# Shaping a minibinder against a MarR family protein

Our target was a MarR family protein from Eubacteriales, possibly a single domain of it. Members of this family are typically DNA-binding regulators of transcription.

The site was mostly helical, with a few loop residues, and offered a mixture of aromatic, aliphatic and charged side chains. The binder was an 80-residue miniprotein that faced it with two helices and nearby loop and strand residues.

Here is the target sequence: MTKEYVSRKLHSLSNLIMRYFDNSPIKKSLDQVTGTNGWIIGYLADHDDRVIYQKDLEKEFGITRSTASKVVNRMEQKGLIRRECVAEDARLRKLTLTPEAWDIFHKMEVDHTNLERKLMKGFSEEETEKLRGYIDRMYENMMQ

And here is the starting binder: MPRRTLRLYPDNAVQLIAVLLVLDYLKGKYPDMEVRVEYDREKKELVVVVRATEDAIAQFFYLMGMAYRGMRIKAVEEEE

Predicted complex (target, then binder):
């Protein structure tokens, strides 16, 4: 019975997905360059459509101003983040990714695309849409 | 390495499950990581309390971003 439980299968699959990302060559390369700060690259890339300040990192990740300053300083020194003045207020510094960090982000996106291709190998487009719908129903059941 | 305490406030069951799945994976990699679910009586909220090294916490945020892109989890770091 336990191997037939959908919940067990989903938990096992989640662990395989985590292992895939955690063991990827880009993850290893990123850790060597950023130490533990690679997460900021994904965040800044995902919010490229708006201005991000250090305060936004503090709120989003629940870190102190001191911790956020250390992370931003390290990433700036490594040439991955740039602080730039904002026209409206010269005291404000927006955070942007450098071209090198964008290259890293694109490699992270390749990992995500490769995972999806591997995960869905052999599924038709119709089967994939049905699967998304089944997963959505499971989410809705857990939200009640 | 010194450990820090991070408090995570998932808004719903989906966020709670995602957080716990990533943390469960990381506990296998970081044996000194401690994770518990508490009820915050003052805020009337569930909170996932993580005590882990700075490195383990950074890996949590990385994996959350890769596996659950766009999911926002309120997080608060506490000093010991």
């Amino acid at each position: 019975m336990t191997k037939e439980y959908v919940s067990r299968k989903l938990h096992s699959l989640s662990n395989l997905i985590m292992r895939y990302f955690d063991n990827s060559p880009i993850k290893k390369s990123l850790d060597q360059v950023t130490g533990t700060n690679g997460w900021i690259i994904g965040y800044l890339a995902d919010h490229d459509d708006r201005v991000i300040y250090q305060k936004d990192l503090e709120k989003e990740f629940g870190i102190t101003r001191s911790t956020a300053s250390k992370v931003v300083n390290r990433m700036e020194q490594k040439g991955l983040i740039r602080r730039e003045c904002v026209a409206e207020d010269a005291r404000l510094r927006k955070l942007t990714l450098t071209p090198e960090a964008w290259d890293i982000f694109h490699k992270m996106e390749v990992d995500h695309t490769n995972l999806e291709r591997k995960l869905m190998k052999g599924f038709s487009e119709e089967e994939t849409e049905k699967l998304r719908g089944y997963i959505d129903r499971m989410y809705e059941n857990m939200m009640q | 390495m010194p450990r820090r305490t991070l408090r995570l406030y998932p808004d719903n069951a989906v966020q709670l499950i995602a957080v716990l799945l990533v943390l469960d994976y990381l506990k296998g990699k970081y044996p000194d990581m401690e994770v518990r679910v508490e009820y915050d009586r003052e805020k009337k909220e569930l909170v996932v309390v993580v005590r882990a090294t700075e490195d383990a916490i950074a890996q949590f945020f990385y994996l959350m971003g890769m596996a659950y892109r766009g999911m926002r989890i309120k997080a608060v770091e506490e000093e010991e």

The structures were computed, and every effect I describe came from a model's assessment of the predicted interface, with nothing measured. A script chose the substitutions, all in the binder, and each mutant was compared with the best design so far, which I will call the template.

## Tyrosines on the two helices

We began with Y62W, on the binder's second helix. Tyr62 lay against Lys27, Leu30, Trp39 and Met108 of the target. This mutant came out behind in the prediction. The tryptophan kept most of those partners but lost Trp39, and the binder's Met66 lost touch with the target's Met108. Perhaps the larger ring disturbed the fit around it.

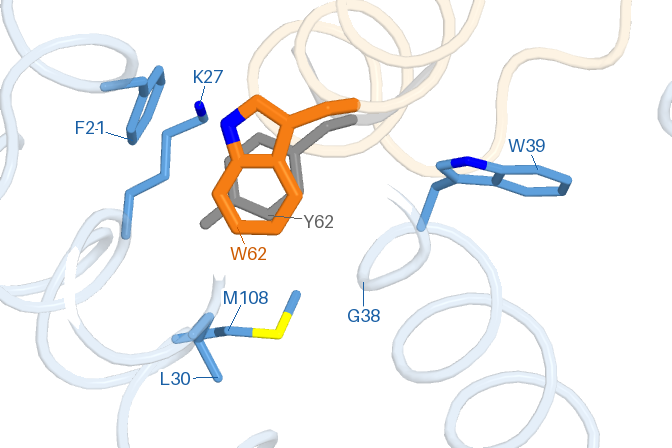
Y62W among the target's Lys27, Leu30, Trp39 and Met108, with the old side chain in gray, the new one in orange and target residues in blue. Each close-up shows one of several predicted models, with close polar atoms joined by dashes; a bond that most other predictions lack is treated as absent in the text.

Over on the first helix came Y25E. Tyr25 covered the target's Met18, Arg19 and Asp22, and made a hydrogen bond to that aspartate. The substitution was predicted to be very harmful. The model could no longer place the binder with confidence, so I have no new contacts to describe. A plausible reading is that glutamate removed a broad packing surface and brought negative charge toward an acidic residue.

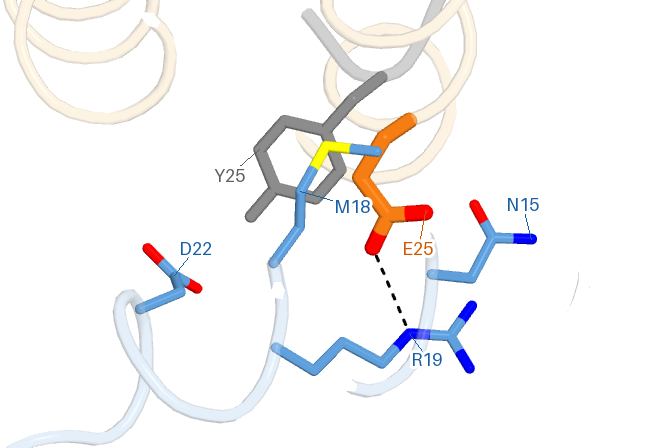
Y25E with the target's Asn15, Met18, Arg19 and Asp22.

## The second helix and the loop beyond it

The next mutant combined G65F and R72H. The binder's Gly65 had no consistent partner, while Arg72, in the following loop, formed a salt bridge with the target's Glu60. The pair came out ahead in the prediction and became the template.

Phe65 now reached Gly42, Asp46, Phe105 and Met108 of the target. His72 rested against Glu60 and hydrogen-bonded to it, while the binder's Tyr62 let go of the target's Trp39. Filling unused space with an aromatic ring is an attractive explanation, but the two substitutions shared the result.

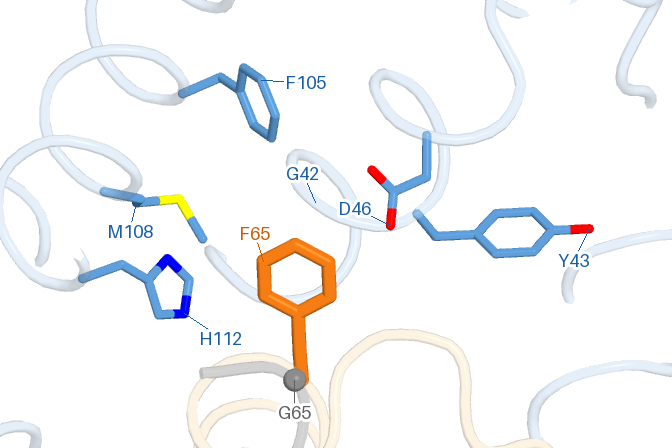
G65F with the target's Gly42, Asp46, Phe105 and Met108.

One residue along was M66W. In this template, Met66 nestled against the target's Phe21, Met108 and His112, with a backbone hydrogen bond to the histidine. Here the prediction fell far behind. Tryptophan kept Phe21 and Met108 but traded His112 for Asp111, and the binder's Asp55 came away from the target's Thr36. A rigid double ring probably could not follow the path of a flexible methionine.

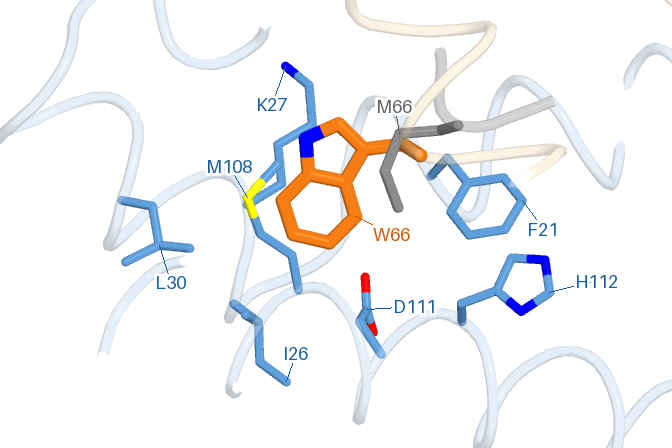
M66W with the target's Phe21, Met108, Asp111 and His112.

Then we had F65S with E79T. Phe65 occupied the patch between the target's Gly42 and Phe105, whereas Glu79, on the binder's fourth strand, only grazed the target's Thr64. Together they were predicted to be harmful. Serine merely brushed the target's His112, and threonine found no lasting partner. Since the ring had made far more contact than the glutamate, its removal was the likelier cause.

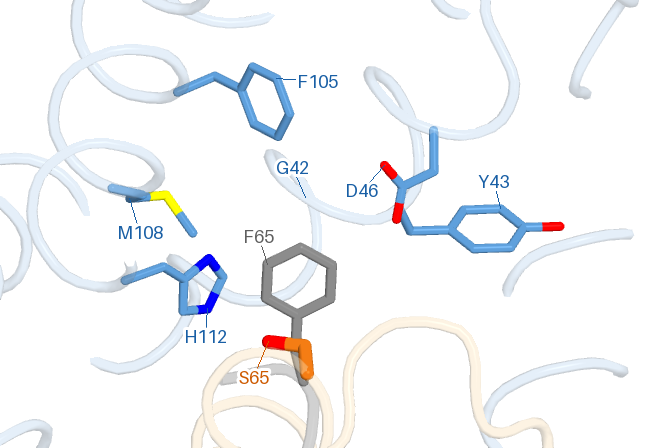
F65S with the target's Gly42, Asp46, Phe105, Met108 and His112.

## The strands and the middle of the interface

A67T was paired with E77Y. The binder's Ala67 sat against the target's Met18. Glu77, on the fourth strand, made a backbone-to-backbone hydrogen bond with the target's Gly62, touched Ile63 and bonded to the backbone of Thr64. The prediction put this mutant behind the template.

Tyr77 lay against the target's Gly62 and Thr64 without those bonds. Thr67 of the binder hardly reached the target's Met18 and Phe21, and neighboring Tyr68 lost Met18 too. Either looser helix packing or lost polar contacts could have been responsible.

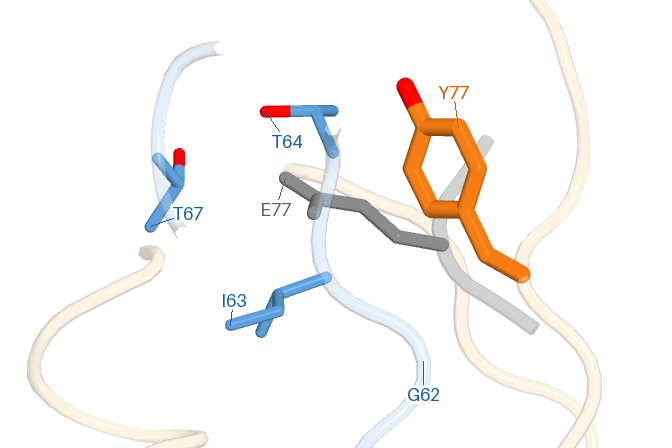
E77Y with the target's Gly62, Ile63, Thr64 and Thr67.

Next came R4K and M66E. Arg4, on the binder's first strand, hydrogen-bonded to the target's Thr67 and lay near its like-charged Lys70. Met66 still touched the target's Phe21, Met108 and His112. The predicted harm was large. Lysine preserved the bond to Thr67, which turns suspicion toward the glutamate. It retained Phe21 and the backbone bond but stopped packing against Met108 and His112, as one might expect of a charge in largely nonpolar surroundings.

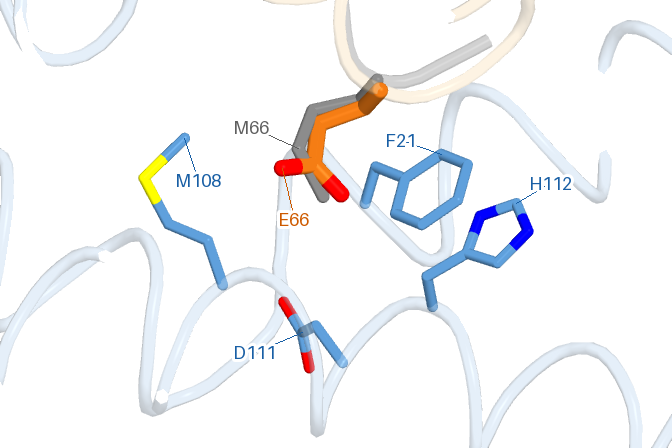
M66E with the target's Phe21, Met108, Asp111 and His112.

F61A and E77R arrived together. The binder's Phe61 touched the target's Trp39 and the target's own Phe61, while Glu77 held the loop around the target's Gly62. This combination was predicted to be harmless, with no real gain either, so the template stayed.

Alanine still reached both aromatic partners, and Arg77 only leaned on Gly62. Elsewhere, the binder's Glu54 and Asp55 gained hydrogen bonds to the target's Thr67 and Thr36, respectively, and its Arg4 lost the bond to Thr67. Gains and losses may have canceled, but a ring at binder position 61 seemed dispensable.

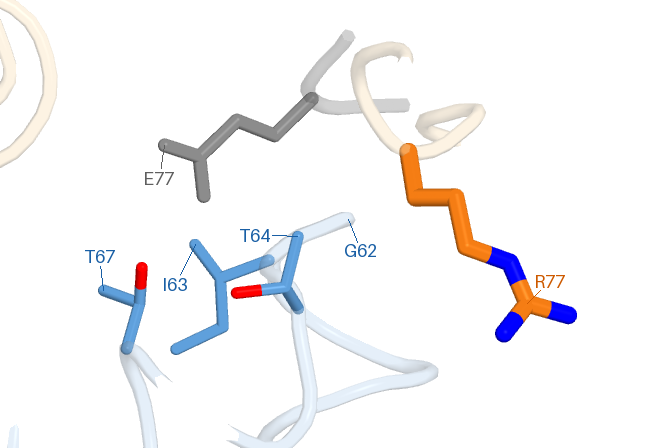
E77R with the target's Gly62, Ile63, Thr64 and Thr67.

## Around the target's Trp39 and Glu60

F61R, on its own, replaced that same binder phenylalanine lying against the target's Trp39 and Phe61. It came out ahead in the prediction and was carried forward. Arginine kept both contacts and added a hydrogen bond to the backbone of the target's Phe61, although the binder's Glu77 lost its bond to the target's Thr64. Arginine can lay its long stem along aromatic rings while its tip donates to a carbonyl, and that combination probably suited this spot.

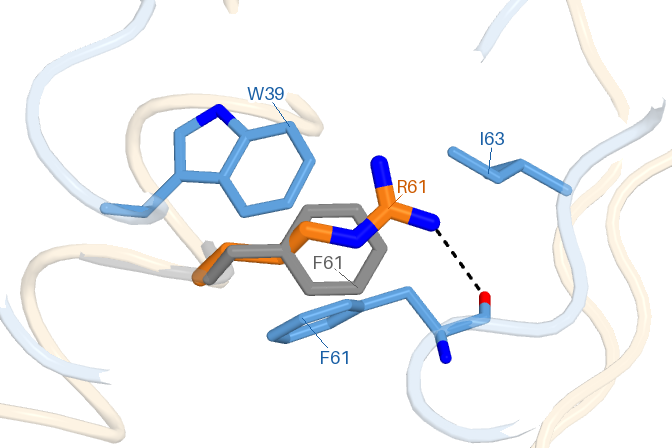
F61R with the target's Trp39, Phe61 and Ile63.

I73S changed a binder loop residue that had only a glancing contact with the target's Glu60. The prediction marked it as harmful. Serine grazed Glu60 just as isoleucine had, and the binder's His72 and Glu79 even gained contacts. The interface did not explain this loss, though isoleucine may have supported the shape of the loop.

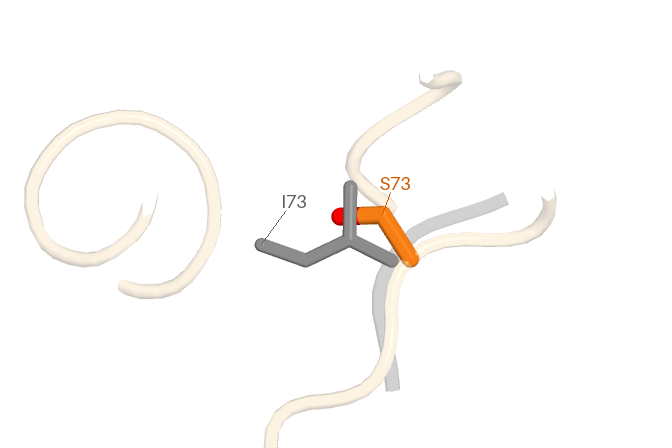
I73S, with no target residue near enough to be drawn.

## Along the second helix

M66L came with E79D. Met66 spanned the target's Phe21, Met108 and His112, and Glu79 had no regular partner. This mutant finished far behind in the prediction. Asp79 just skimmed the target's Thr64. Leucine kept Phe21 and the backbone bond but no longer packed against Met108 or His112, and the binder's Phe65 lost the target's Asp46. Being hydrophobic was apparently not enough, and the length and flexibility of methionine may have mattered.

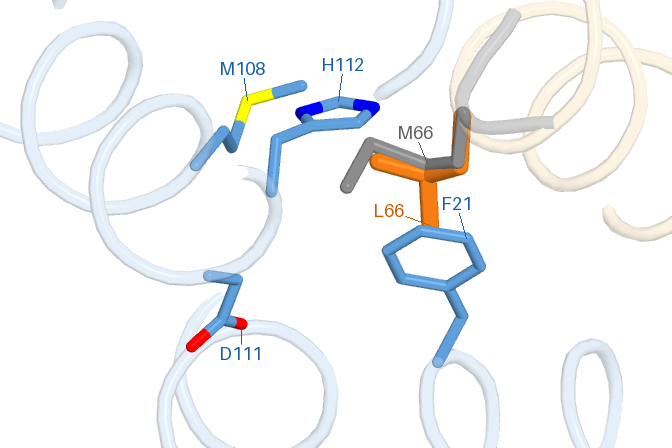
M66L with the target's Phe21, Met108, Asp111 and His112.

A58L enlarged a binder alanine that rested on the target's Thr36. In the prediction it made essentially no difference, and it was not kept. Leucine reached the target's Trp39 as well, but the binder's Asp55 lost Thr36. There seemed to be room here, with little reward for filling it.

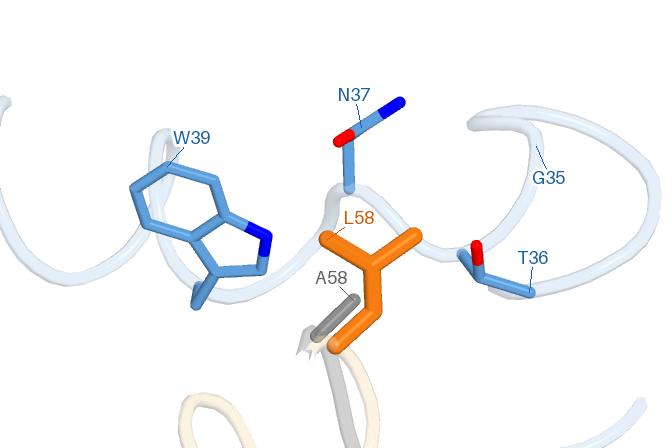
A58L with the target's Gly35, Thr36, Asn37 and Trp39.

R61I was combined with I73L. Arg61 had its aromatic contacts and its bond to the backbone of the target's Phe61, while Ile73 brushed the target's Glu60. The pair was predicted to be harmful. Ile61 still touched the target's Trp39 and Phe61, but its side chain could not donate a hydrogen bond. Leu73 stayed marginal, and the binder's His72 stopped packing against Glu60. The missing bond was a likely cause, although position 73 had already proved sensitive.

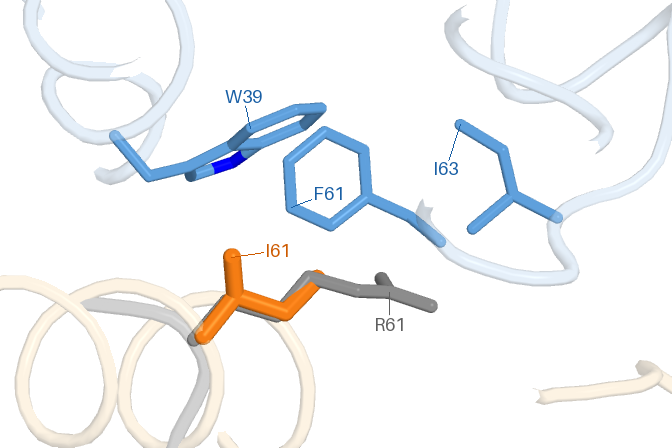
R61I with the target's Trp39, Phe61 and Ile63.

## Facing the target's Lys27 and Leu30

Now consider A13V with Y62D. Ala13, on the binder's first helix, touched the target's Met142, and Tyr62 lay across its Lys27, Leu30 and Met108. The prediction dropped far behind. Valine kept Met142 and added Met143. Asp62 abandoned the tyrosine's partners, touched the target's Thr36 and bonded to the backbone of Gly38 and Trp39, but sat near the like-charged Asp31. The binder's Arg61 and Phe65 also lost contacts. The new hydrogen bonds probably could not make up for lost packing and charge repulsion.

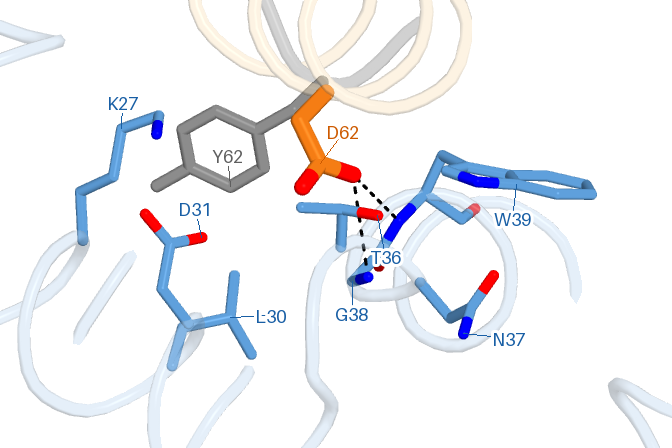
Y62D with the target's Lys27, Leu30, Asp31, Thr36, Gly38 and Trp39.

Another pairing was A58I and Y62V, replacing the alanine on the target's Thr36 and the tyrosine on its Lys27, Leu30 and Met108. These were predicted to be strongly harmful. Isoleucine stayed on Thr36, but valine retained only Lys27, and contacts shifted along both binder helices. Since position 58 had tolerated leucine, I suspect valine was too short to stand in for the ring.

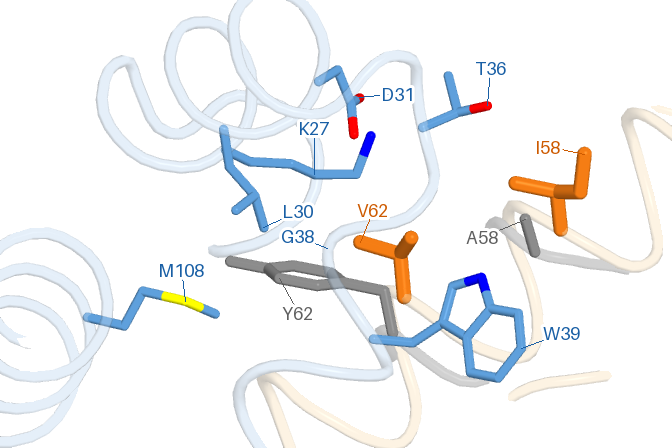
Y62V and A58I with the target's Lys27, Leu30, Thr36 and Met108.

R61Y and Y62W changed adjacent binder residues. Arg61 engaged the target's Trp39 and Phe61, and Tyr62 its Lys27, Leu30 and Met108. The template stayed ahead of this mutant in the prediction. Tyr61 reproduced the arginine's contacts, backbone bond included, and Trp62 added the target's Gly38. Yet the binder's Tyr68 lost the target's Met18, and its Glu77 lost the backbone pairing with the target's Gly62. Y62W had been harmful alone, so it may have been the culprit again.

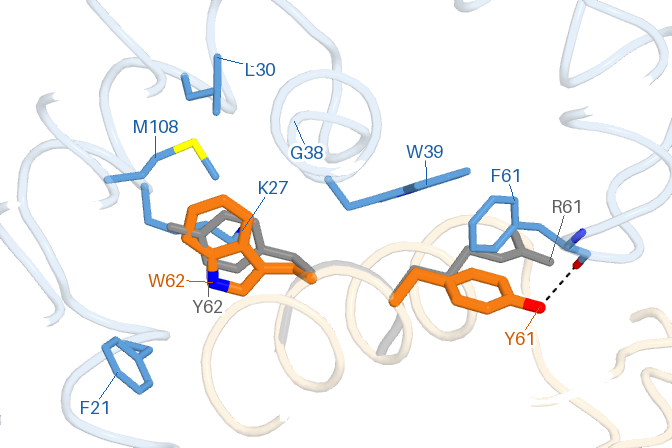
Y62W and R61Y with the target's Lys27, Leu30, Gly38, Trp39, Phe61 and Met108.

## Partners of the target's histidines

M66A was tried alongside H72E. Met66 touched the target's Phe21, Met108 and His112, and His72 hydrogen-bonded to its Glu60. This one came out behind in the prediction. Alanine held only Phe21. Glu72 found a hydrogen bond to the target's His47 but put negative charge beside Glu60. Lost packing and repulsion were both plausible contributors.

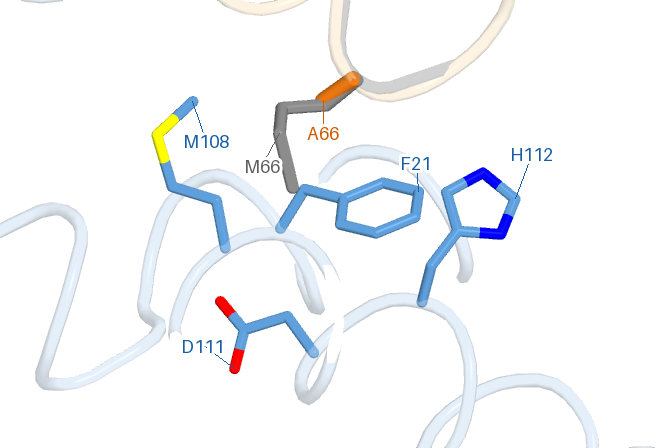
M66A with the target's Phe21, Met108, Asp111 and His112.

On the first helix, A13P was joined by L21F. The binder's Ala13 touched the target's Met142, and its Leu21 lay against the target's His11 and Ser14. The pair was predicted to be helpful and became the template. Both new residues kept the same partners, so the contacts did not explain the gain. Proline may have steadied the start of the helix, or phenylalanine may have fitted better against the histidine, but neither was tested alone.

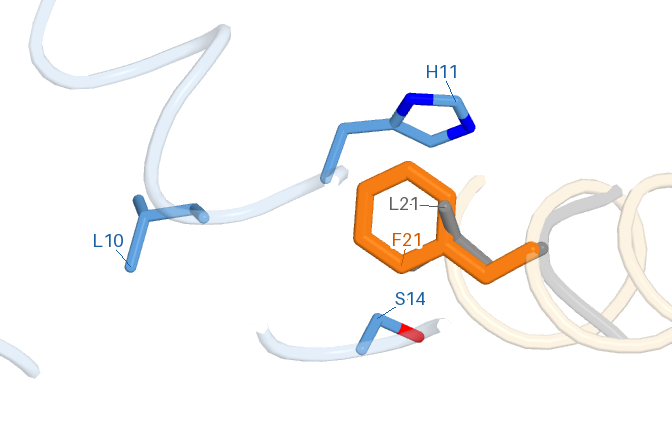
L21F with the target's Leu10, His11 and Ser14.

## The whole interface

That mutant was the best overall. It carried A13P, L21F, F61R, G65F and R72H, had a confidently modelled interface, and came out far ahead of the starting design in the prediction.

Its sequence was: MPRRTLRLYPDNPVQLIAVLFVLDYLKGKYPDMEVRVEYDREKKELVVVVRATEDAIAQFRYLMFMAYRGMHIKAVEEEE

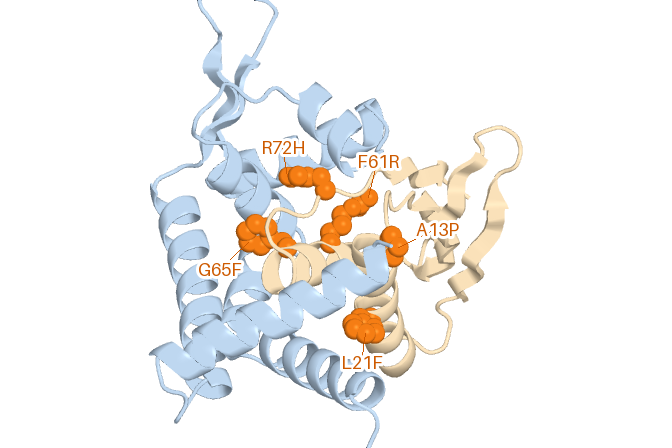
The final complex, with the target in pale blue, the binder in pale orange and side chains that differ from the start as orange spheres.

So what did this target want? On the binder's second helix, the predictions favored tyrosine at 62 against the target's Lys27 and Leu30, and methionine at 66 reaching its Phe21, Met108 and His112. Every mutant that changed either fell behind. They also favored arginine at 61, combining aromatic packing with a bond to the target's backbone, and, less directly, phenylalanine at 65 beside the target's Gly42 and Phe105.

On the first helix, they favored tyrosine at 25 over the target's Met18, Arg19 and Asp22, with Pro13 and Phe21 supported only as a pair. In the binder's loop, His72 against the target's Glu60 shared its credit with Phe65, and Ile73 was best left alone.

The things to avoid, according to the predictions, were acidic side chains at binder positions 25, 62, 66 and probably 72, tryptophan at 62 or 66, and short side chains at 62, 65 or 66.